The starting design is a nanobody modelled against swarming motility protein ybiA from Trifolium, or possibly one domain of it. All structures and binding outcomes here are computer predictions, not measurements.

Target: MDELSPANPSEMVIPKFDGEIDAYWWVLCTEKYFKHWRTPDTYKMIVAGFAMKGPALTWWLHWYPRHQWVNWDAFAAIFLWKFKPEW

Starting binder: QVQLQESGGGLVQAGGSLRLSCAASGNISSRHMMGWYRQAPGKEREFVAGIVRSVYTFYADSVKGRFTISRDNAKNTVYLQMNSLKPEDTAVYYCAVLVDPDRSVYSDPDYWGQGTQVTVSS

A model of the two together, with the target as the first chain:
């Protein structure tokens, strides 16, 4: 009975991303969040921005203003290109 | 240092299909992004589709579901399969390479091809 107040996946906020956790895992968690809440496409990048911390936030602050029209699929591809270079 | 050559453009009826090819030569790696852009007369060049590592693909909203980008890393060649073409798809299509994920994907590729004309008539 250790999950007295569990962050069940359907109710969790998106985990923060600082460049240390697995980027592909973060994308999968975030996509699950969007599907559960039926997040409108126009809000997806706002949500992603609030999840960025530390070095990832530094990157976001330089990168995002030059990609204002980016959709989630394009962001996810570029994000994985930046933060999961071996894959 | 990278040279890009597009091919496969032409005239097609609305609802038809075309396949564009872009052969890259020079100092290019499978880790670089390759992409397609287009410019209609009197308009700014716009992003169409991109691919990284032959697996990460992404599209402009206006072409999603109709266009498919793919890449043959052994040939350093990227393809754009264009289905369900509409008159508003009429443009010069450019292949491009981006080597740095920190640059603007949409306005700042490092290398550009010469372009190939696609004309969609109704």
């Amino acid at each position: 009975m250790d999950e007295l107040s569990p962050a069940n996946p359907s109710e969790m906020v998106i985990p923060k991303f600082d460049g240390e956790i697995d980027a592909y895992w973060w994308v999968l968690c975030t996509e699950k969040y969007f599907k559960h809440w039926r997040t409108p496409d126009t809000y997806k990048m706002i949500v992603a921005g609030f999840a960025m911390k530390g070095p990832a936030l530094t990157w976001w602050l330089h990168w995002y203003p030059r990609h204002q029209w980016v959709n989630w699929d394009a962001f996810a591809a570029i994000f994985l290109w930046k933060f999961k270079p071996e894959w | 240092q990278v040279q890009l050559q597009e091919s496969g453009g032409g005239l097609v009826q609305a609802g038809g299909s075309l396949r564009l090819s872009c052969a890259a030569s020079g100092n290019i790696s499978s880790r670089h992004m390759m992409g397609w852009y287009r410019q209609a007369p009197g308009k700014e060049r716009e992003f169409v589709a991109g691919i990284v590592r032959s697996v990460y693909t992404f599209y402009a909203d206006s072409v999603k579901g109709r266009f498919t980008i793919s890449r043959d890393n052994a040939k350093n060649t990227v393809y754009l399969q264009m289905n369900s073409l509409k008159p508003e798809d009429t443009a010069v299509y450019y292949c491009a390479v981006l080597v740095d994920p920190d640059r603007s994907v949409y306005s700042d590729p490092d290398y550009w091809g010469q372009g190939t004309q696609v004309t969609v008539s109704s």

Numbering is sequential along each chain, not by an antibody scheme. The binder's three binding loops gather around the target's helical W81. CDR2 also lies along target A74, A77 and L80, while CDR3 reaches the loop containing target H67. Each candidate makes a substitution in the binder, starting from the best design so far and compared with it.

Q: V52 in CDR2 rests against target W81. Plainly put, is V52H predicted to help or harm binding?

A: It harms. Histidine still meets W81, but binder F58 loses target I78 and binder Y106 loses target W69. A larger, more polar ring may fit this nonpolar spot less well. V52 stays.

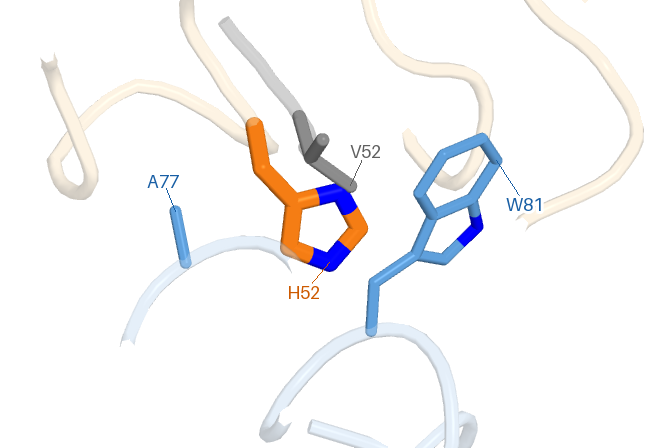
V52H near target A77 and W81, with the old side chain gray, the new one orange and target residues blue. The close-ups each come from a single predicted structure, whose polar contacts are dashed; the text counts only contacts that most of the models share.

Q: F58 in CDR2 covers target A74, A77 and I78. How does F58W affect predicted affinity?

A: Affinity decreases. Tryptophan keeps A74 and I78 but loses A77, and binder Y106 leaves target V70. The wider ring probably sits less neatly on the helix.

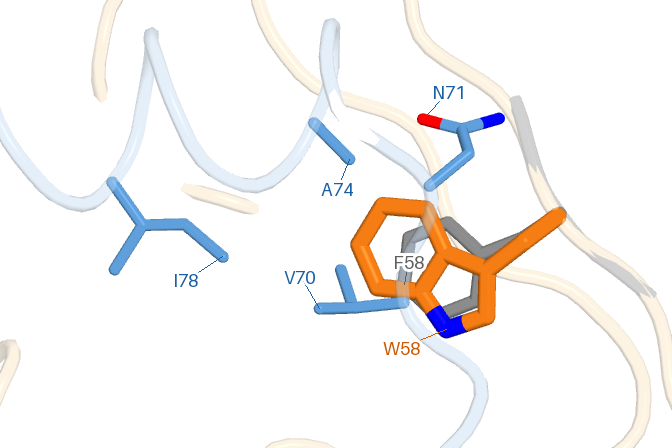
F58W near target V70, N71, A74 and I78, with the old binder laid onto the new pose.

Q: L98 in CDR3 leans on target W81. Up, down or flat: predicted binding after L98F?

A: Flat. Phenylalanine also contacts W81, though binder Y106 loses target H67. Either hydrophobic side chain seems adequate, and leucine is retained.

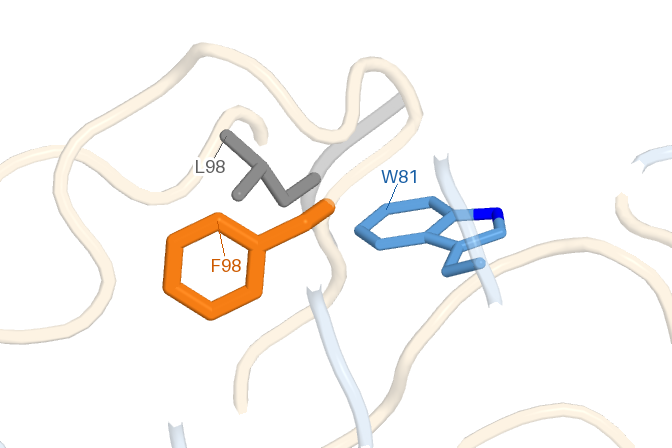
L98F beside target W81.

Q: D100 in CDR3 only grazes target W81. Is D100L expected to hurt binding?

A: Yes, badly. The variant cannot be placed reliably on the target. So faint a contact does not explain this, but aspartate may help shape the loop.

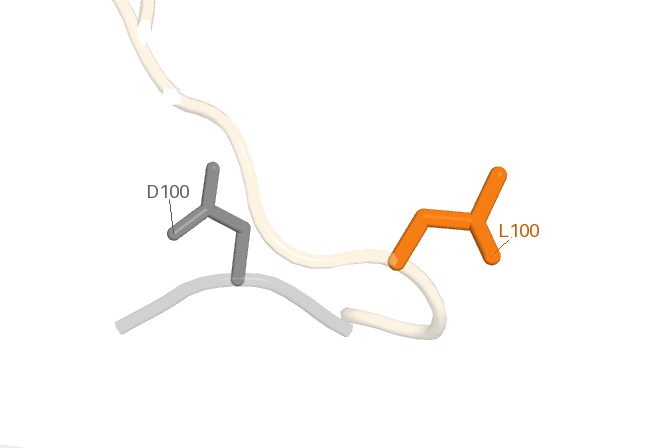
D100L laid onto the earlier design's pose, with no target residue close enough to draw.

Q: P101 in CDR3 nestles against target W81 and K82, and its backbone hydrogen-bonds to target W63. Does P101M make the modelled binder less sticky?

A: Yes, far less sticky, with no dependable binding arrangement. Proline restricts the backbone, and flexible methionine may let the loop lose its shape.

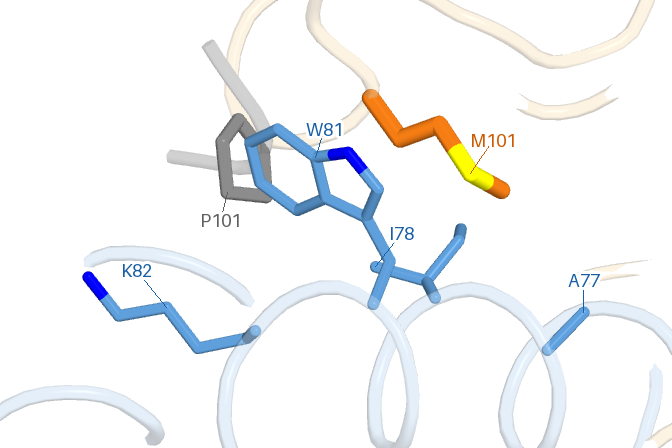
P101M near target A77, I78, W81 and K82.

Q: P101I replaces that same proline beside target W81 and K82. Is predicted binding lost?

A: Yes, it declines steeply, and the placement is again uncertain. Hydrophobicity alone appears to be no substitute for proline's compact, rigid ring.

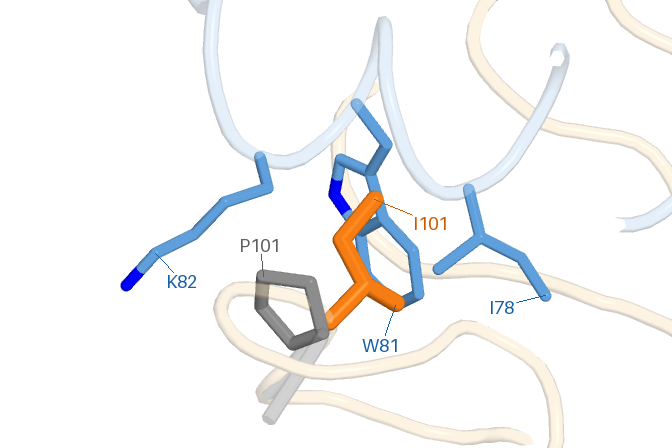
P101I laid onto the earlier design's pose, near target I78, W81 and K82.

Q: Is D100Y, replacing the aspartate at the edge of target W81, predicted to help or harm binding?

A: It harms greatly, leaving no trustworthy pose. Both leucine and tyrosine fare poorly here, suggesting that CDR3 needs aspartate's small size or charge.

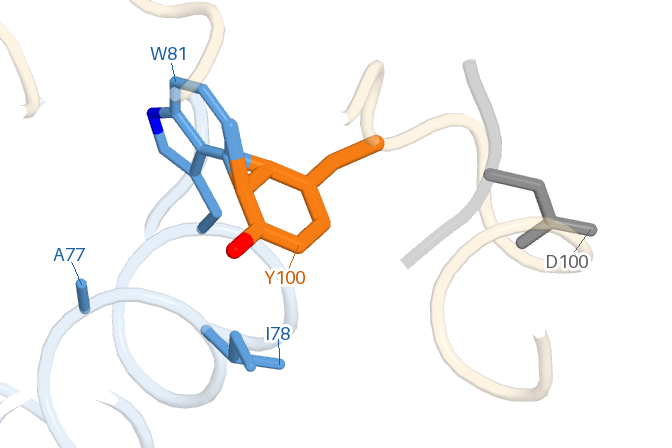
D100Y near target A77, I78 and W81.

Q: R53 in CDR2 lies against target P85 and W87 and hydrogen-bonds to the P85 backbone. What does R53G do to computed affinity?

A: There is no discernible effect. Glycine makes no lasting target contact, so these interactions with the target's tail probably contribute little overall. Arginine is retained.

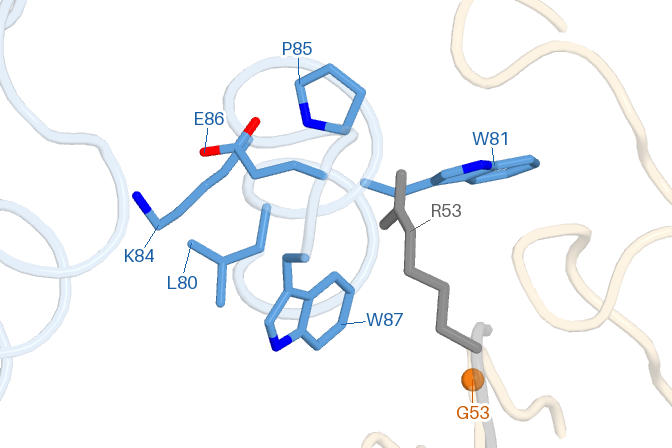
R53G near target L80, W81, P85 and W87.

Q: F58Q replaces the ring covering target A74, A77 and I78. Is predicted binding up, down or flat?

A: Far down, and no convincing pose emerges. Polar glutamine is probably a poor cover for this nonpolar stretch of helix.

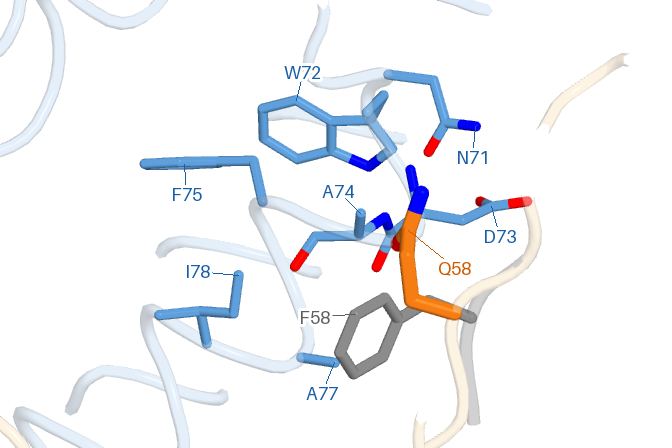
F58Q laid onto the earlier design's pose, near target D73, A74, A77 and I78.

Q: V105 in CDR3 touches target H67 and I78, and its backbone hydrogen-bonds to H67. Does V105L hurt predicted binding?

A: No, it helps, and V105L is carried forward. Leucine keeps the hydrogen bond and the I78 contact but stops nestling against H67, while binder F58 lets go of I78. Leucine's longer reach may fill this space better, though the contacts alone show no clear gain.

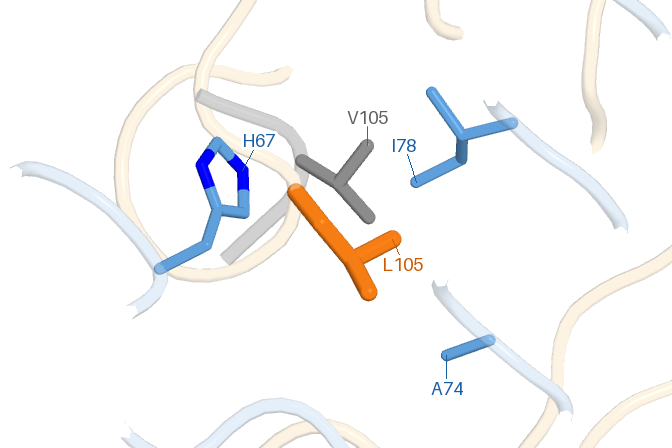
V105L near target H67, A74 and I78.

Q: With V52F, replacing the valine against target W81, is the binder predicted to become less sticky?

A: Yes, much less. Phenylalanine reaches target A77 as well as W81, but binder R31 loses its backbone hydrogen bond to W81. Binder R53 and Y106 also stop resting on target P85 and H67, respectively. As with histidine, a ring here seems to crowd its neighbours.

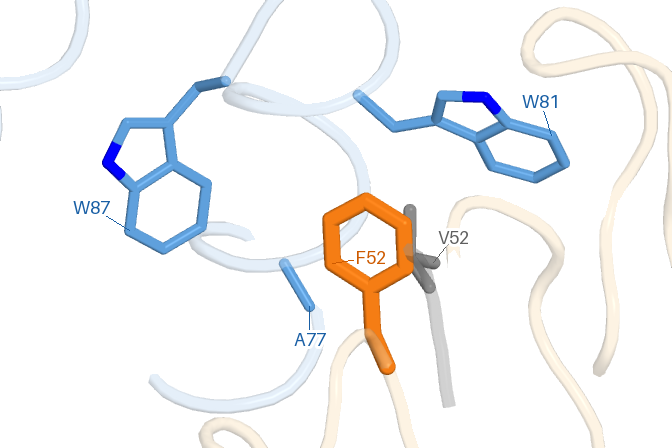
V52F near target A77, W81 and W87.

Q: Y56 in CDR2 spans target A77, L80 and W87. Is modelled binding lost with Y56V?

A: Yes, it falls sharply, and the binder finds no reliable position. Valine may be too short to cover this hydrophobic patch.

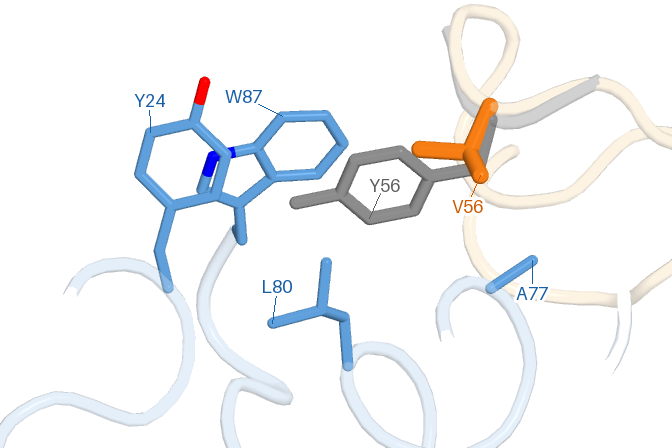
Y56V laid onto the earlier design's pose, near target Y24, A77, L80 and W87.

Q: M33 in CDR1 presses against target W81. Is M33R expected to help or harm binding?

A: It harms severely, with no credible pose. Arginine can stack on tryptophan, but burying its charge in this nonpolar cluster is probably too costly.

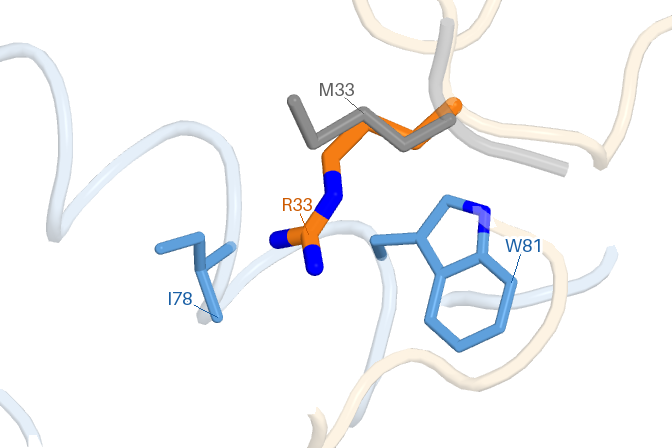
M33R near target I78 and W81.

Q: V99 in CDR3 just brushes target W81. What is the effect of V99T on predicted affinity?

A: Affinity increases, and V99T joins V105L in the best design so far. Threonine is just as marginal to W81, so the contacts do not explain the gain. It keeps valine's shape while adding a hydroxyl, which may suit a partly exposed site.

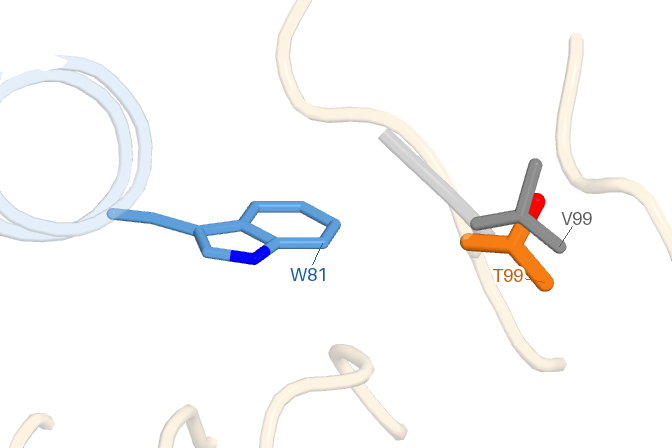
V99T beside target W81.

Q: T99 now sits at the fringe of target W81. Up, down or flat: computed binding after T99K?

A: Flat. Lysine hardly meets W81 either, while binder S104 comes to rest against target R66. The position seems to accept polar side chains of quite different lengths. Threonine stays.

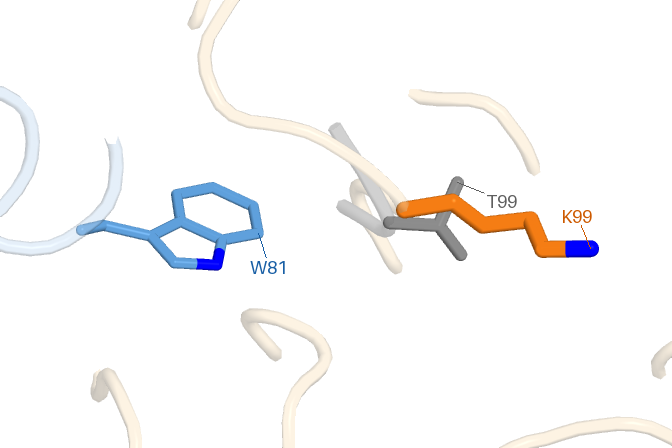
T99K beside target W81.

Q: F58 now lies over target D73, A74 and A77. Is F58I predicted to hurt binding?

A: Yes, heavily. Isoleucine touches A74, A77 and I78 but not D73, and binder Y106 loses target V70. Together with tryptophan and glutamine, this suggests the site needs phenylalanine's particular size and flat, nonpolar face.

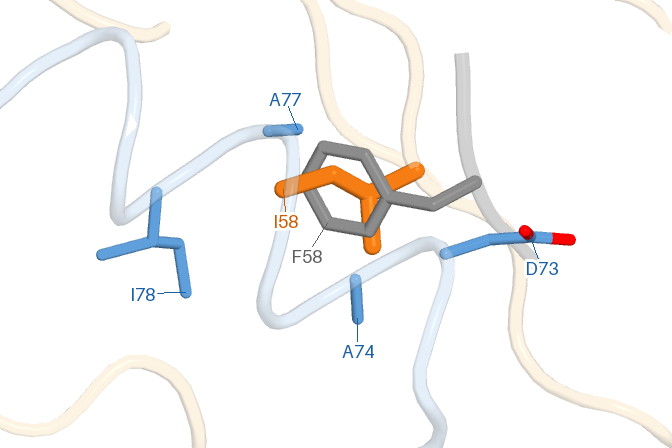
F58I near target D73, A74, A77 and I78.

Q: Y56 still reaches target A77, L80 and W87. Does Y56I make the modelled binder less sticky?

A: No, it becomes stickier, and Y56I is kept. Isoleucine holds A77 and L80 while giving up W87, and binder D102 fits less closely against target K82, though their salt bridge remains. An aromatic ring appears unnecessary. Isoleucine's extra carbon may supply the reach that valine lacked, although valine was tried before V99T was present.

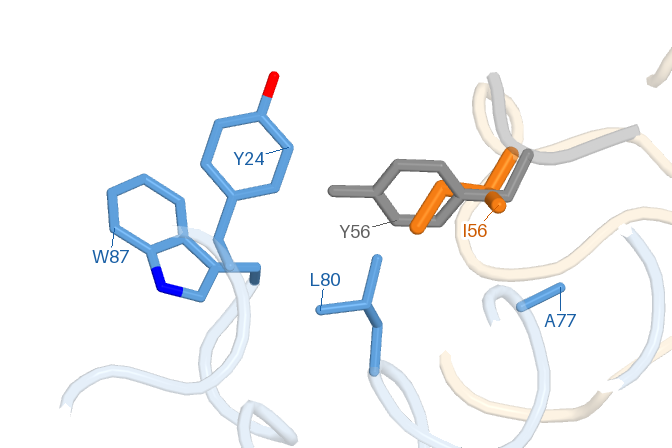
Y56I near target Y24, A77, L80 and W87.

The best design overall combines Y56I, V99T and V105L. It is predicted to bind far better than the start, with moderate confidence in the modelled interface.

Final binder: QVQLQESGGGLVQAGGSLRLSCAASGNISSRHMMGWYRQAPGKEREFVAGIVRSVITFYADSVKGRFTISRDNAKNTVYLQMNSLKPEDTAVYYCAVLTDPDRSLYSDPDYWGQGTQVTVSS

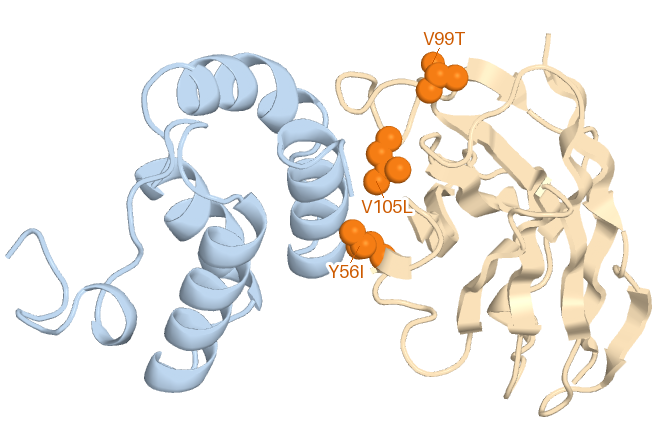
The whole final complex, with the target pale blue, the binder pale orange and the side chains changed by Y56I, V99T and V105L as orange spheres.

The predictions favor a close-fitting nonpolar cover for the target helix running from A74 to W81. Around target W81, that means binder M33, a small V52, leucine or phenylalanine at 98, and rigid P101. Along the helix, they favor phenylalanine at binder position 58 and isoleucine at 56. In CDR3, they favor aspartate at 100, a polar residue at 99 and leucine at 105.

Polar contacts frame this core: binder D102 and K64 form salt bridges with target K82 and D73, and binder Y59 and D61 hydrogen-bond to target N71. None of these was tested by substitution, while binder R53 appears dispensable.

The changes to avoid in the binder, by these predictions, are rings at 52, arginine at 33, valine at 56, and replacing F58, D100 or P101. At this target, fit and loop shape appear to matter more than added bulk or extra contacts.